Designing a minibinder against a Listeria IrrE N-terminal-like domain-containing protein

Target sequence: MWVKKEVADLINKHGTNEPVELCDILGILLISWDMHEDMNGIYKYLRRNKLIYYNNRLPEHRVRFVIAHELAHAILHPNSNAAYLRNTSWTMLSKAEKQAHEFATYLLIHGINRSDYETKKNLLRAIGIPMEMERFI

Starting binder sequence: SKDEVAGILSHYLADDDIEELLDRLINSDDEEVRAIKASLIKNSGVSLEELEEGLEAYKNSDDKKEAADDFTLFFARSQA

A model of the two together, with the target as the first chain:
């Protein structure tokens, strides 16, 4: 809904949907960090600096999504710290975390032709989006 | 263990308990503290000398919150 519009506006303004490129354009510090296995990433706002930490233990195909999730906080919730935990059920997620999942999904699927994929699950797998995000597509 | 140290560091990052962490690193020299310091060096690419200089600057600061923020930003930027 409004999250989808925010994603479209961001991509149109900067000409890319790649999370790492957007971090560079927006001056967001992107830090690879060794974390507990239950933590995917952290967004911090600190003295006007936006910091994204992602767990260096993440499988490579998941890194784009985790960075996109933390980038959502930099755009939608810029003044609030956040942690993205691996094993939180949908009903237990905060509104901000649900919005970050939605943002990351829309960011990564932007411009993708759905008809090129036989199933929603095939699309998610090909792009590296967690299966739980099927709810947004 | 490695998972315990990683858990401690990510907990302090997530919960803004950096001052508590830094105080512990200054006031103790046990095996766990040494493991935490080694993990900080590995994560940030900062040398042991730079870590100890940062801890000393924090220790001597009149404003612990500001010094902890400086520490955090230094380590974040050093990874680049």
């Amino acid at each position: 809904m409004w999250v989808k519009k925010e994603v479209a506006d961001l991509i149109n303004k900067h000409g890319t949907n790649e999370p790492v490129e957007l971090c560079d354009i927006l001056g967001i510090l992107l830090i690879s960090w060794d974390m507990h296995e239950d933590m995917n990433g952290i967004y911090k706002y600190l003295r006007r600096n936006k910091l994204i930490y992602y767990n260096n233990r993440l499988p490579e195909h998941r890194v784009r999504f985790v960075i996109a999730h933390e980038l959502a906080h930099a755009i939608l919730h810029p003044n609030s710290n956040a942690a993205y935990l691996r094993n939180t059920s949908w009903t237990m997620l905060s509104k901000a975390e649900k919005q970050a999942h939605e943002f990351a999904t829309y960011l990564l699927i932007h411009g993708i032709n759905r008809s090129d994929y036989e199933t929603k699950k095939n699309l998610l797998r090909a792009i590296g989006i967690p299966m739980e995000m099927e709810r947004f597509i | 263990s490695k998972d315990e140290v990683a858990g401690i560091l990510s907990h302090y990052l997530a919960d803004d308990d950096i001052e508590e962490l830094l105080d512990r690193l200054i006031n103790s020299d046990d095996e766990e503290v040494r493991a935490i310091k080694a993990s900080l060096i590995k994560n940030s690419g900062v040398s042991l000398e730079e870590l100890e200089e940062g801890l000393e600057a924090y220790k001597n600061s009149d404003d612990k919150k500001e010094a902890a923020d400086d520490f955090t930003l230094f380590f974040a930027r050093s990874q680049a």

All structures and effects described here are expectations from a computational model, and real binding may differ.

Trial 1. The mutation modeled is A76G, and it appears to impair binding relative to the starting design, our first reference. In helix 5 of the binder, A76 packs against the target's I31 and L51. With glycine, the model cannot place the binder reliably, so there are no new contacts to read. Glycine removes a methyl group and favors helices less than alanine, and either could matter.

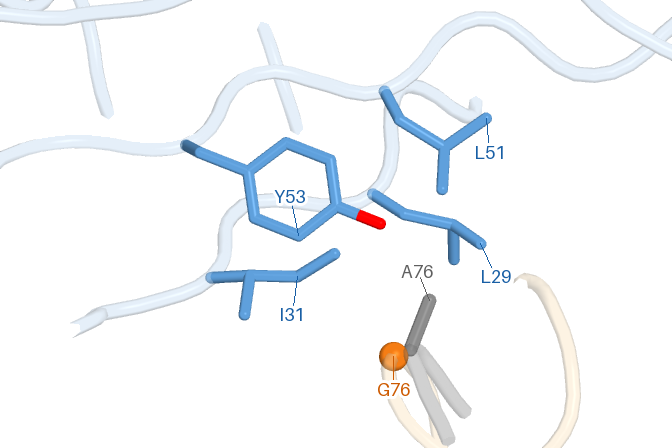
A76G beside target L29, I31, L51 and Y53, with the old side chain gray, the new one orange and target residues blue. Only one of the repeated predictions is pictured each time, with dashes for its possible hydrogen bonds; a bond that most other predictions lack is treated as absent in the text.

Trial 2. Once S10W is introduced, the predicted interaction weakens. Binder S10, in helix 1, lies against the target's M35 and M39 and hydrogen-bonds to the backbone of H36. Again the mutant's placement is uncertain. Tryptophan lacks the hydroxyl and is probably too large for this spot.

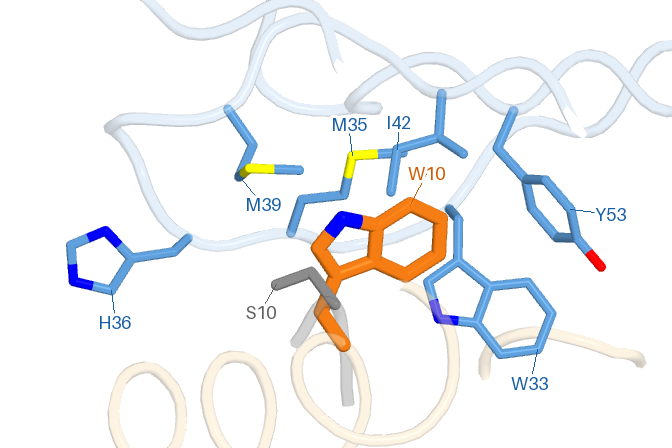
S10W with target W33, M35, H36 and M39.

Trial 3. After H11F, N43Q and L73I, predicted binding is better than that of the reference. In helix 1, H11 has no stable contact, whereas F11 reaches the target's H36 and M39. In helix 3, Q43 preserves the asparagine's packing on target W33 and D34 and its hydrogen bond to the D34 backbone. In helix 5, I73 keeps target L46 and N49 but exchanges L51 for R47. The credit cannot be divided, and all three mutations enter the new reference.

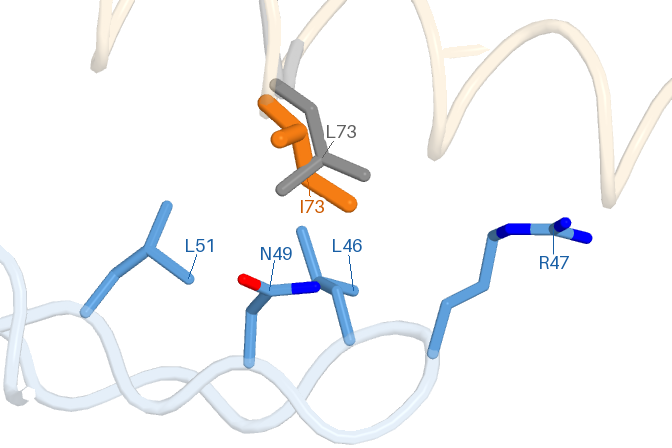
L73I with target L46, R47, N49 and L51.

Trial 4. Together, A14L and Q43N are expected to lower affinity. In helix 1, L14 meets the same target residues as the alanine, M39 and I42, while binder F11 loses its contacts. N43 only grazes target W33, D34 and N56, without the backbone hydrogen bond. Crowding at 14 or shorter reach at 43 could be responsible, and neither mutation is kept.

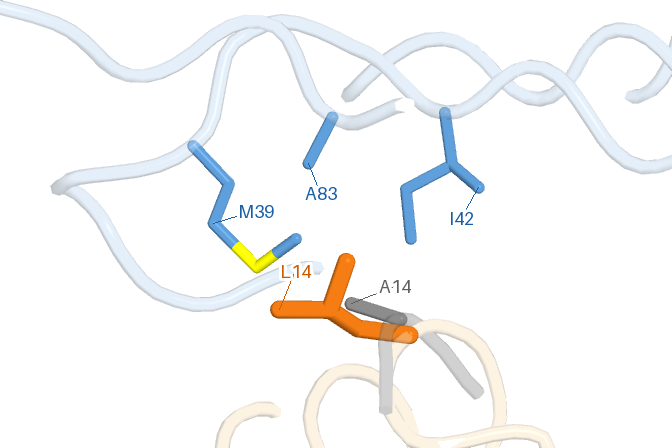
A14L with target M39, I42 and A83.

Trial 5. The predicted affinity conferred by Q43I trails that of the reference. Isoleucine still packs against the target's W33 and D34, but it has no amide to bond with the D34 backbone. Binder F11 and A14 also lose contact with target M39. The result suggests that hydrophobic packing alone is not enough at position 43.

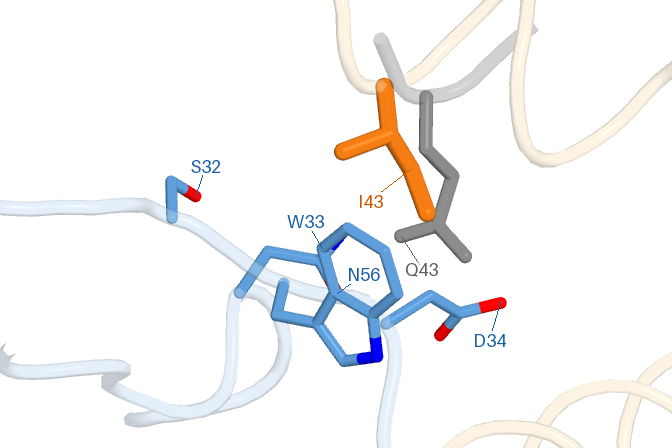
Q43I with target S32, W33, D34 and N56.

Trial 6. The binder bearing D3E, F11H and Q79N is predicted to stick about as well as the reference. In helix 1, the salt bridge from D3 to target R57 fades to a marginal contact with E3, and H11 gives up the phenylalanine's packing. In helix 5, N79 behaves like the glutamine, resting on target I31 and bonding to the S32 backbone. Binder A76 gains contact with target L51. These changes may be minor or may cancel, and the reference stands.

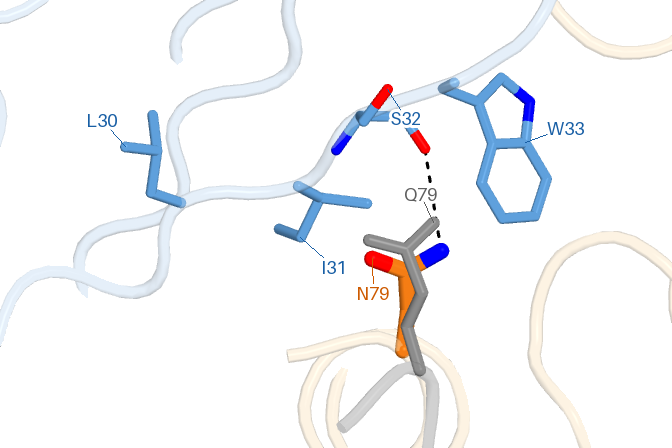
Q79N with target L30, I31, S32 and W33.

Trial 7. Here we model F75L, and it appears to enhance binding greatly. Neither side chain at this helix 5 position makes a lasting contact with the target, and the only change at the interface is that binder I73 leaves target R47. The contacts therefore do not explain the gain, although leucine may fit better within the binder itself. This design becomes the reference.

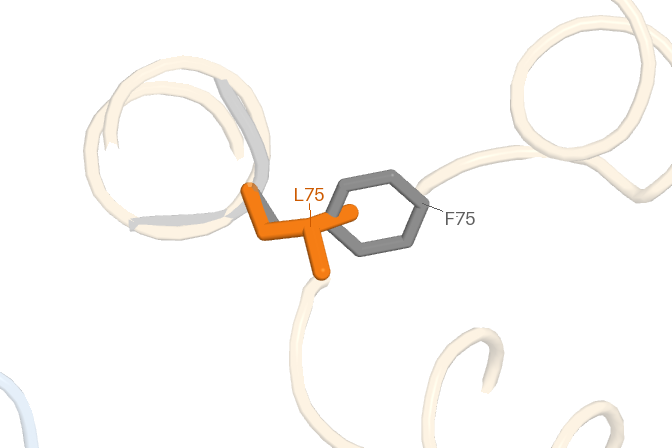
F75L, with no target residue near enough to be drawn.

Trial 8. With L40F introduced, the modeled interaction weakens. Both leucine and phenylalanine at this helix 3 position pack against the target's W33. In helix 1, however, S10 loses target M35, and F11 loses target H36 and M39. The larger ring may shift the binder enough to disturb that patch.

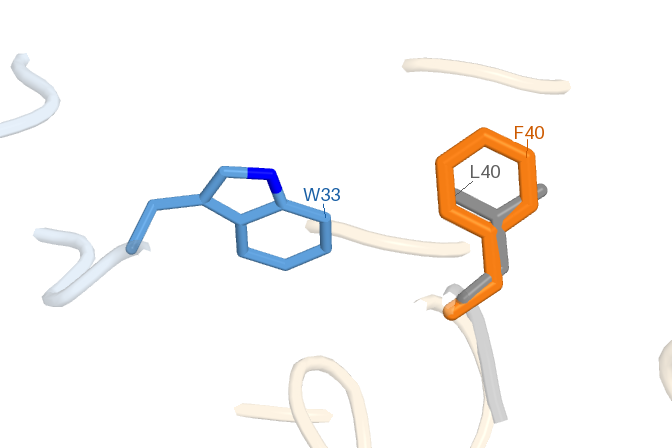
L40F with target W33.

Trial 9. Predicted binding after T72L is on par with that of the reference. Threonine and leucine both pack from helix 5 against the target's L46, and no other contact changes. The extra hydrophobic surface seems to add little, so T72 stays.

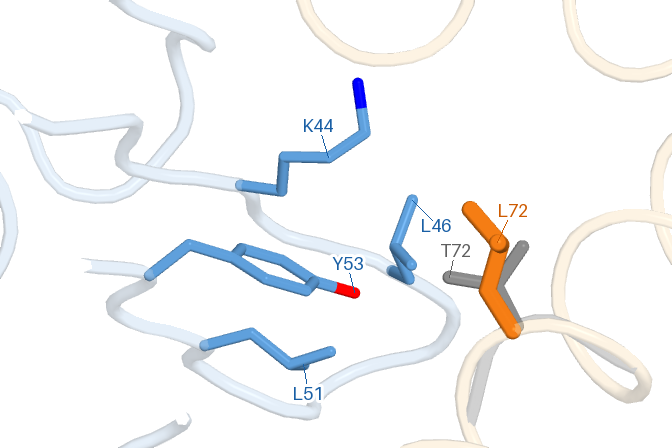
T72L with target K44, L46, L51 and Y53.

Trial 10. The mutations G7S and D69I are expected to lower affinity sharply. In helix 1, S7 packs against target H36, which the glycine hardly reaches, while binder F11 loses H36 and M39 and binder L13 loses its packing on target K44. In helix 5, I69 keeps the aspartate's contacts with target L46 and R47 but removes a negative charge beside that arginine. Either crowding or the lost charge could contribute.

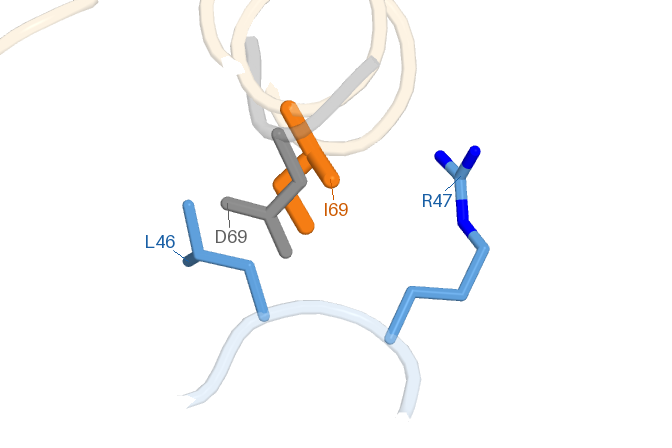
D69I with target L46 and R47.

Trial 11. The computed affinity conferred by L9I and Q43N roughly equals that of the reference, which is retained. In helix 1, L9 has no consistent contact and I9 merely brushes target W33. This time N43 packs on W33 and keeps the hydrogen bond to the target's D34 backbone. Asparagine can thus serve here, which casts suspicion on A14L in trial 4, though the backgrounds differ.

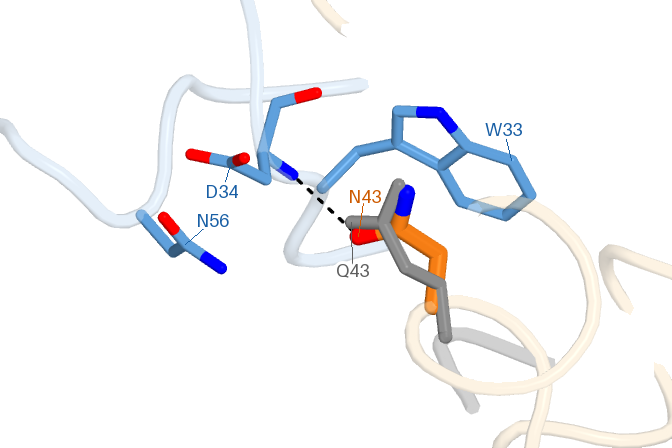
Q43N with target W33, D34 and N56.

Trial 12. The binder carrying K2E and Q79M is predicted to stick less well than the reference. Position 2, in helix 1, remains at the fringe of target D34 and R57 with either charge. M79 packs against target I31 and W33 but forfeits the hydrogen bond to the S32 backbone. Binder F11 also loses its contacts, and D69 leaves target L46. The missing hydrogen bond is a plausible cause, but it is not tested alone.

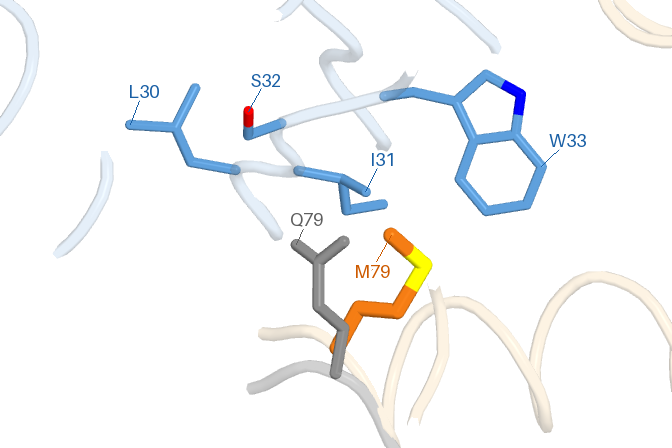
Q79M with target L30, I31, S32 and W33.

Trial 13. The model now has L13E and Q79E, which appear to impair binding severely. Binder L13, in helix 1, packs against the target's I42, K44 and Y53, and its backbone hydrogen-bonds to K44. E13 retains only faint contact with I42 and K44, probably because a carboxylate suits this largely nonpolar surface poorly. E79 stays on target I31 but cannot donate a hydrogen bond to the S32 backbone. Both mutations may share the blame.

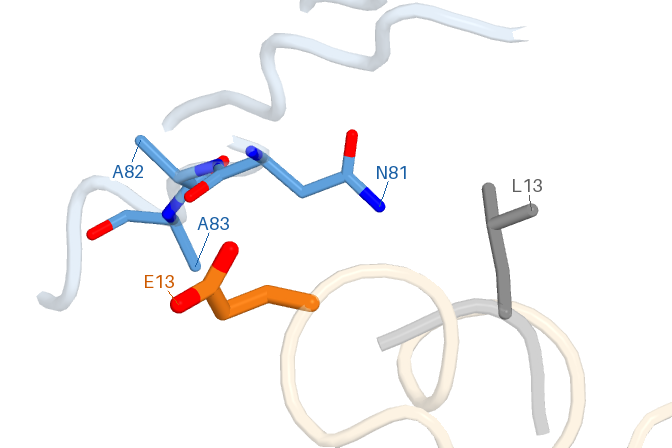
L13E with target N81, A82 and A83, the old binder superimposed on the new pose.

Trial 14. Once D69N is made, the predicted interaction weakens. The asparagine still touches target R47 but no longer packs on L46. Since the two side chains are nearly the same size, this single mutation suggests that negative charge near R47 matters, consistent with trial 10.

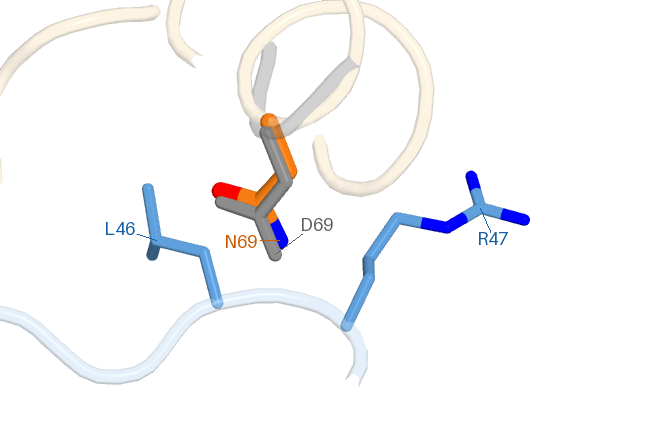
D69N with target L46 and R47.

Trial 15. After S44N and R77S, predicted binding is much worse than that of the reference. In helix 3, S44 has only a slight contact with target W33, and N44 has no stable one. In helix 5, R77 lies along target L29 and hydrogen-bonds to N49, whereas the short serine loses that bond and scarcely reaches L29. R77S is the likelier cause, although the two are not separated.

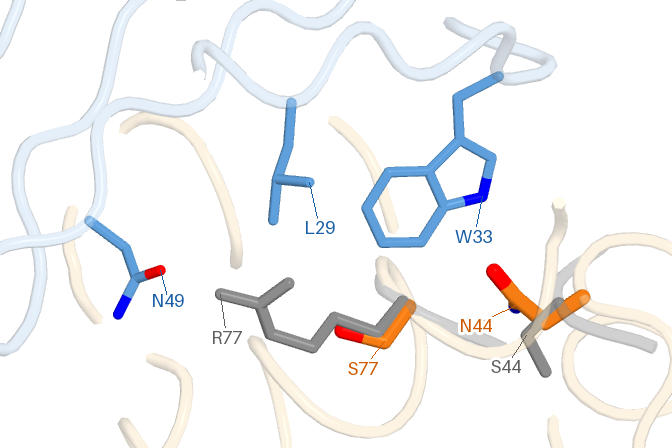
R77S and S44N with target L29, W33 and N49.

Trial 16. The combination of A14L, D16E and A76V is expected to reduce affinity greatly. Binder L14 contacts target A83 in place of M39 and I42. In the loop after helix 1, D16 forms a salt bridge with target K44, while E16 packs on K44 without that bridge and hydrogen-bonds to target N81. V76 adds target L29 and Y53 to its contact with I31, but binder F11 and L13 lose packing. Larger side chains may be displacing the binder.

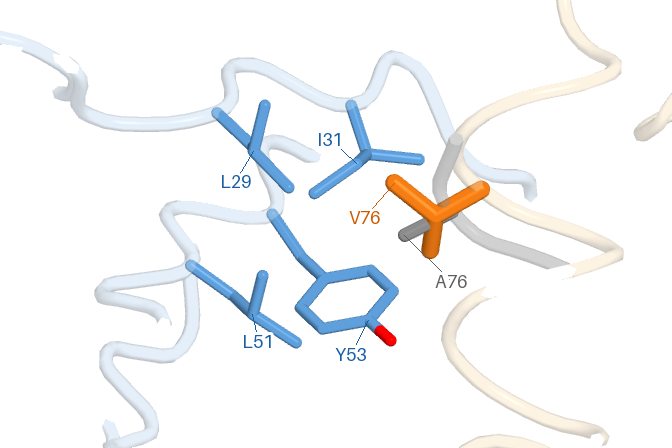
A76V with target L29, I31, L51 and Y53.

Trial 17. The predicted affinity conferred by S10T and A80Q exceeds that of the reference. T10 keeps the serine's hydrogen bond to the target's H36 backbone and packs on H36 and M39 instead of M35 and M39. At the binder's C-terminus, A80 has no lasting contact, whereas Q80 lies against target L29 and bonds to the L30 backbone. Either mutation could supply the gain, and both are kept. Binder F11 loses its contacts here too, so that loss alone is a weak explanation for earlier setbacks.

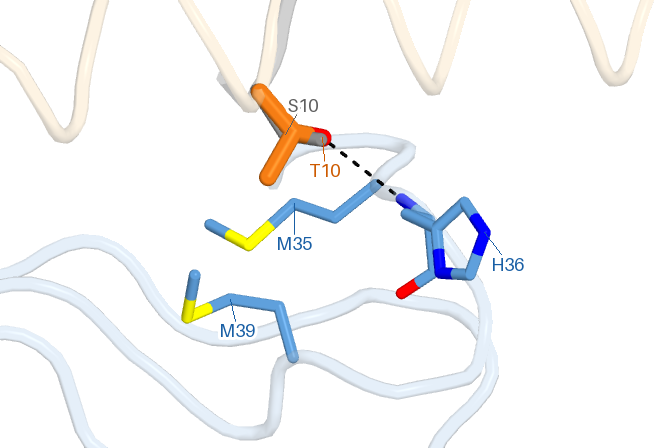
S10T with target M35, H36 and M39.

The design from trial 17 is the best overall. It carries S10T, H11F, N43Q, L73I, F75L and A80Q, and is predicted to bind far better than the starting design, with a confidently modeled interface.

Final binder sequence: SKDEVAGILTFYLADDDIEELLDRLINSDDEEVRAIKASLIKQSGVSLEELEEGLEAYKNSDDKKEAADDFTIFLARSQQ

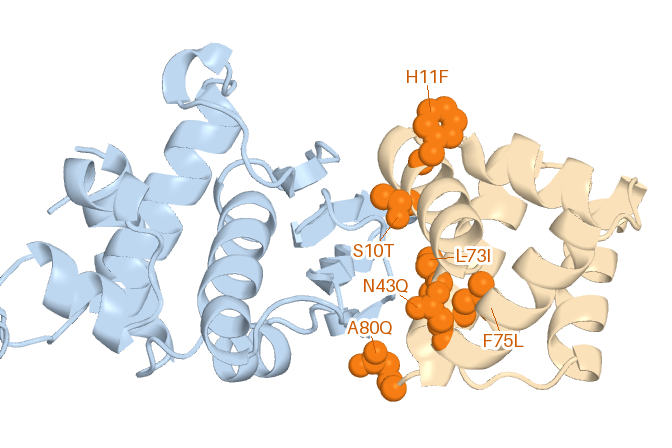
The final complex, with the target pale blue, the binder pale orange and the side chains that differ from the start as orange spheres.

The predictions favor polar side chains that reach the target's backbone: a small hydroxyl residue at binder position 10 for H36, and amides at 43 for D34, at 79 for S32 and possibly at 80 for L30. They favor leucine at 13 against target I42, K44 and Y53, leucine at 40 against W33, and alanine at 76 against I31. Leucine at 75 is strongly preferred to phenylalanine despite lying away from the target.

Around these positions, the modeled interface uses acidic residues, with binder D3 facing target R57, D16 facing K44, and E66, D69 and D70 gathered at R47. Of these, only D69 is tested alone. Binder R77 adds a long polar reach to target N49.

The predictions argue against large aromatics at binder positions 10 and 40, glycine at 76, isoleucine at 43 and removal of the charge at 69. With less certainty, because the mutations come in groups, they also disfavor charge at 13, extra bulk at 14 or 76, a short side chain at 77 and loss of the amide at 79.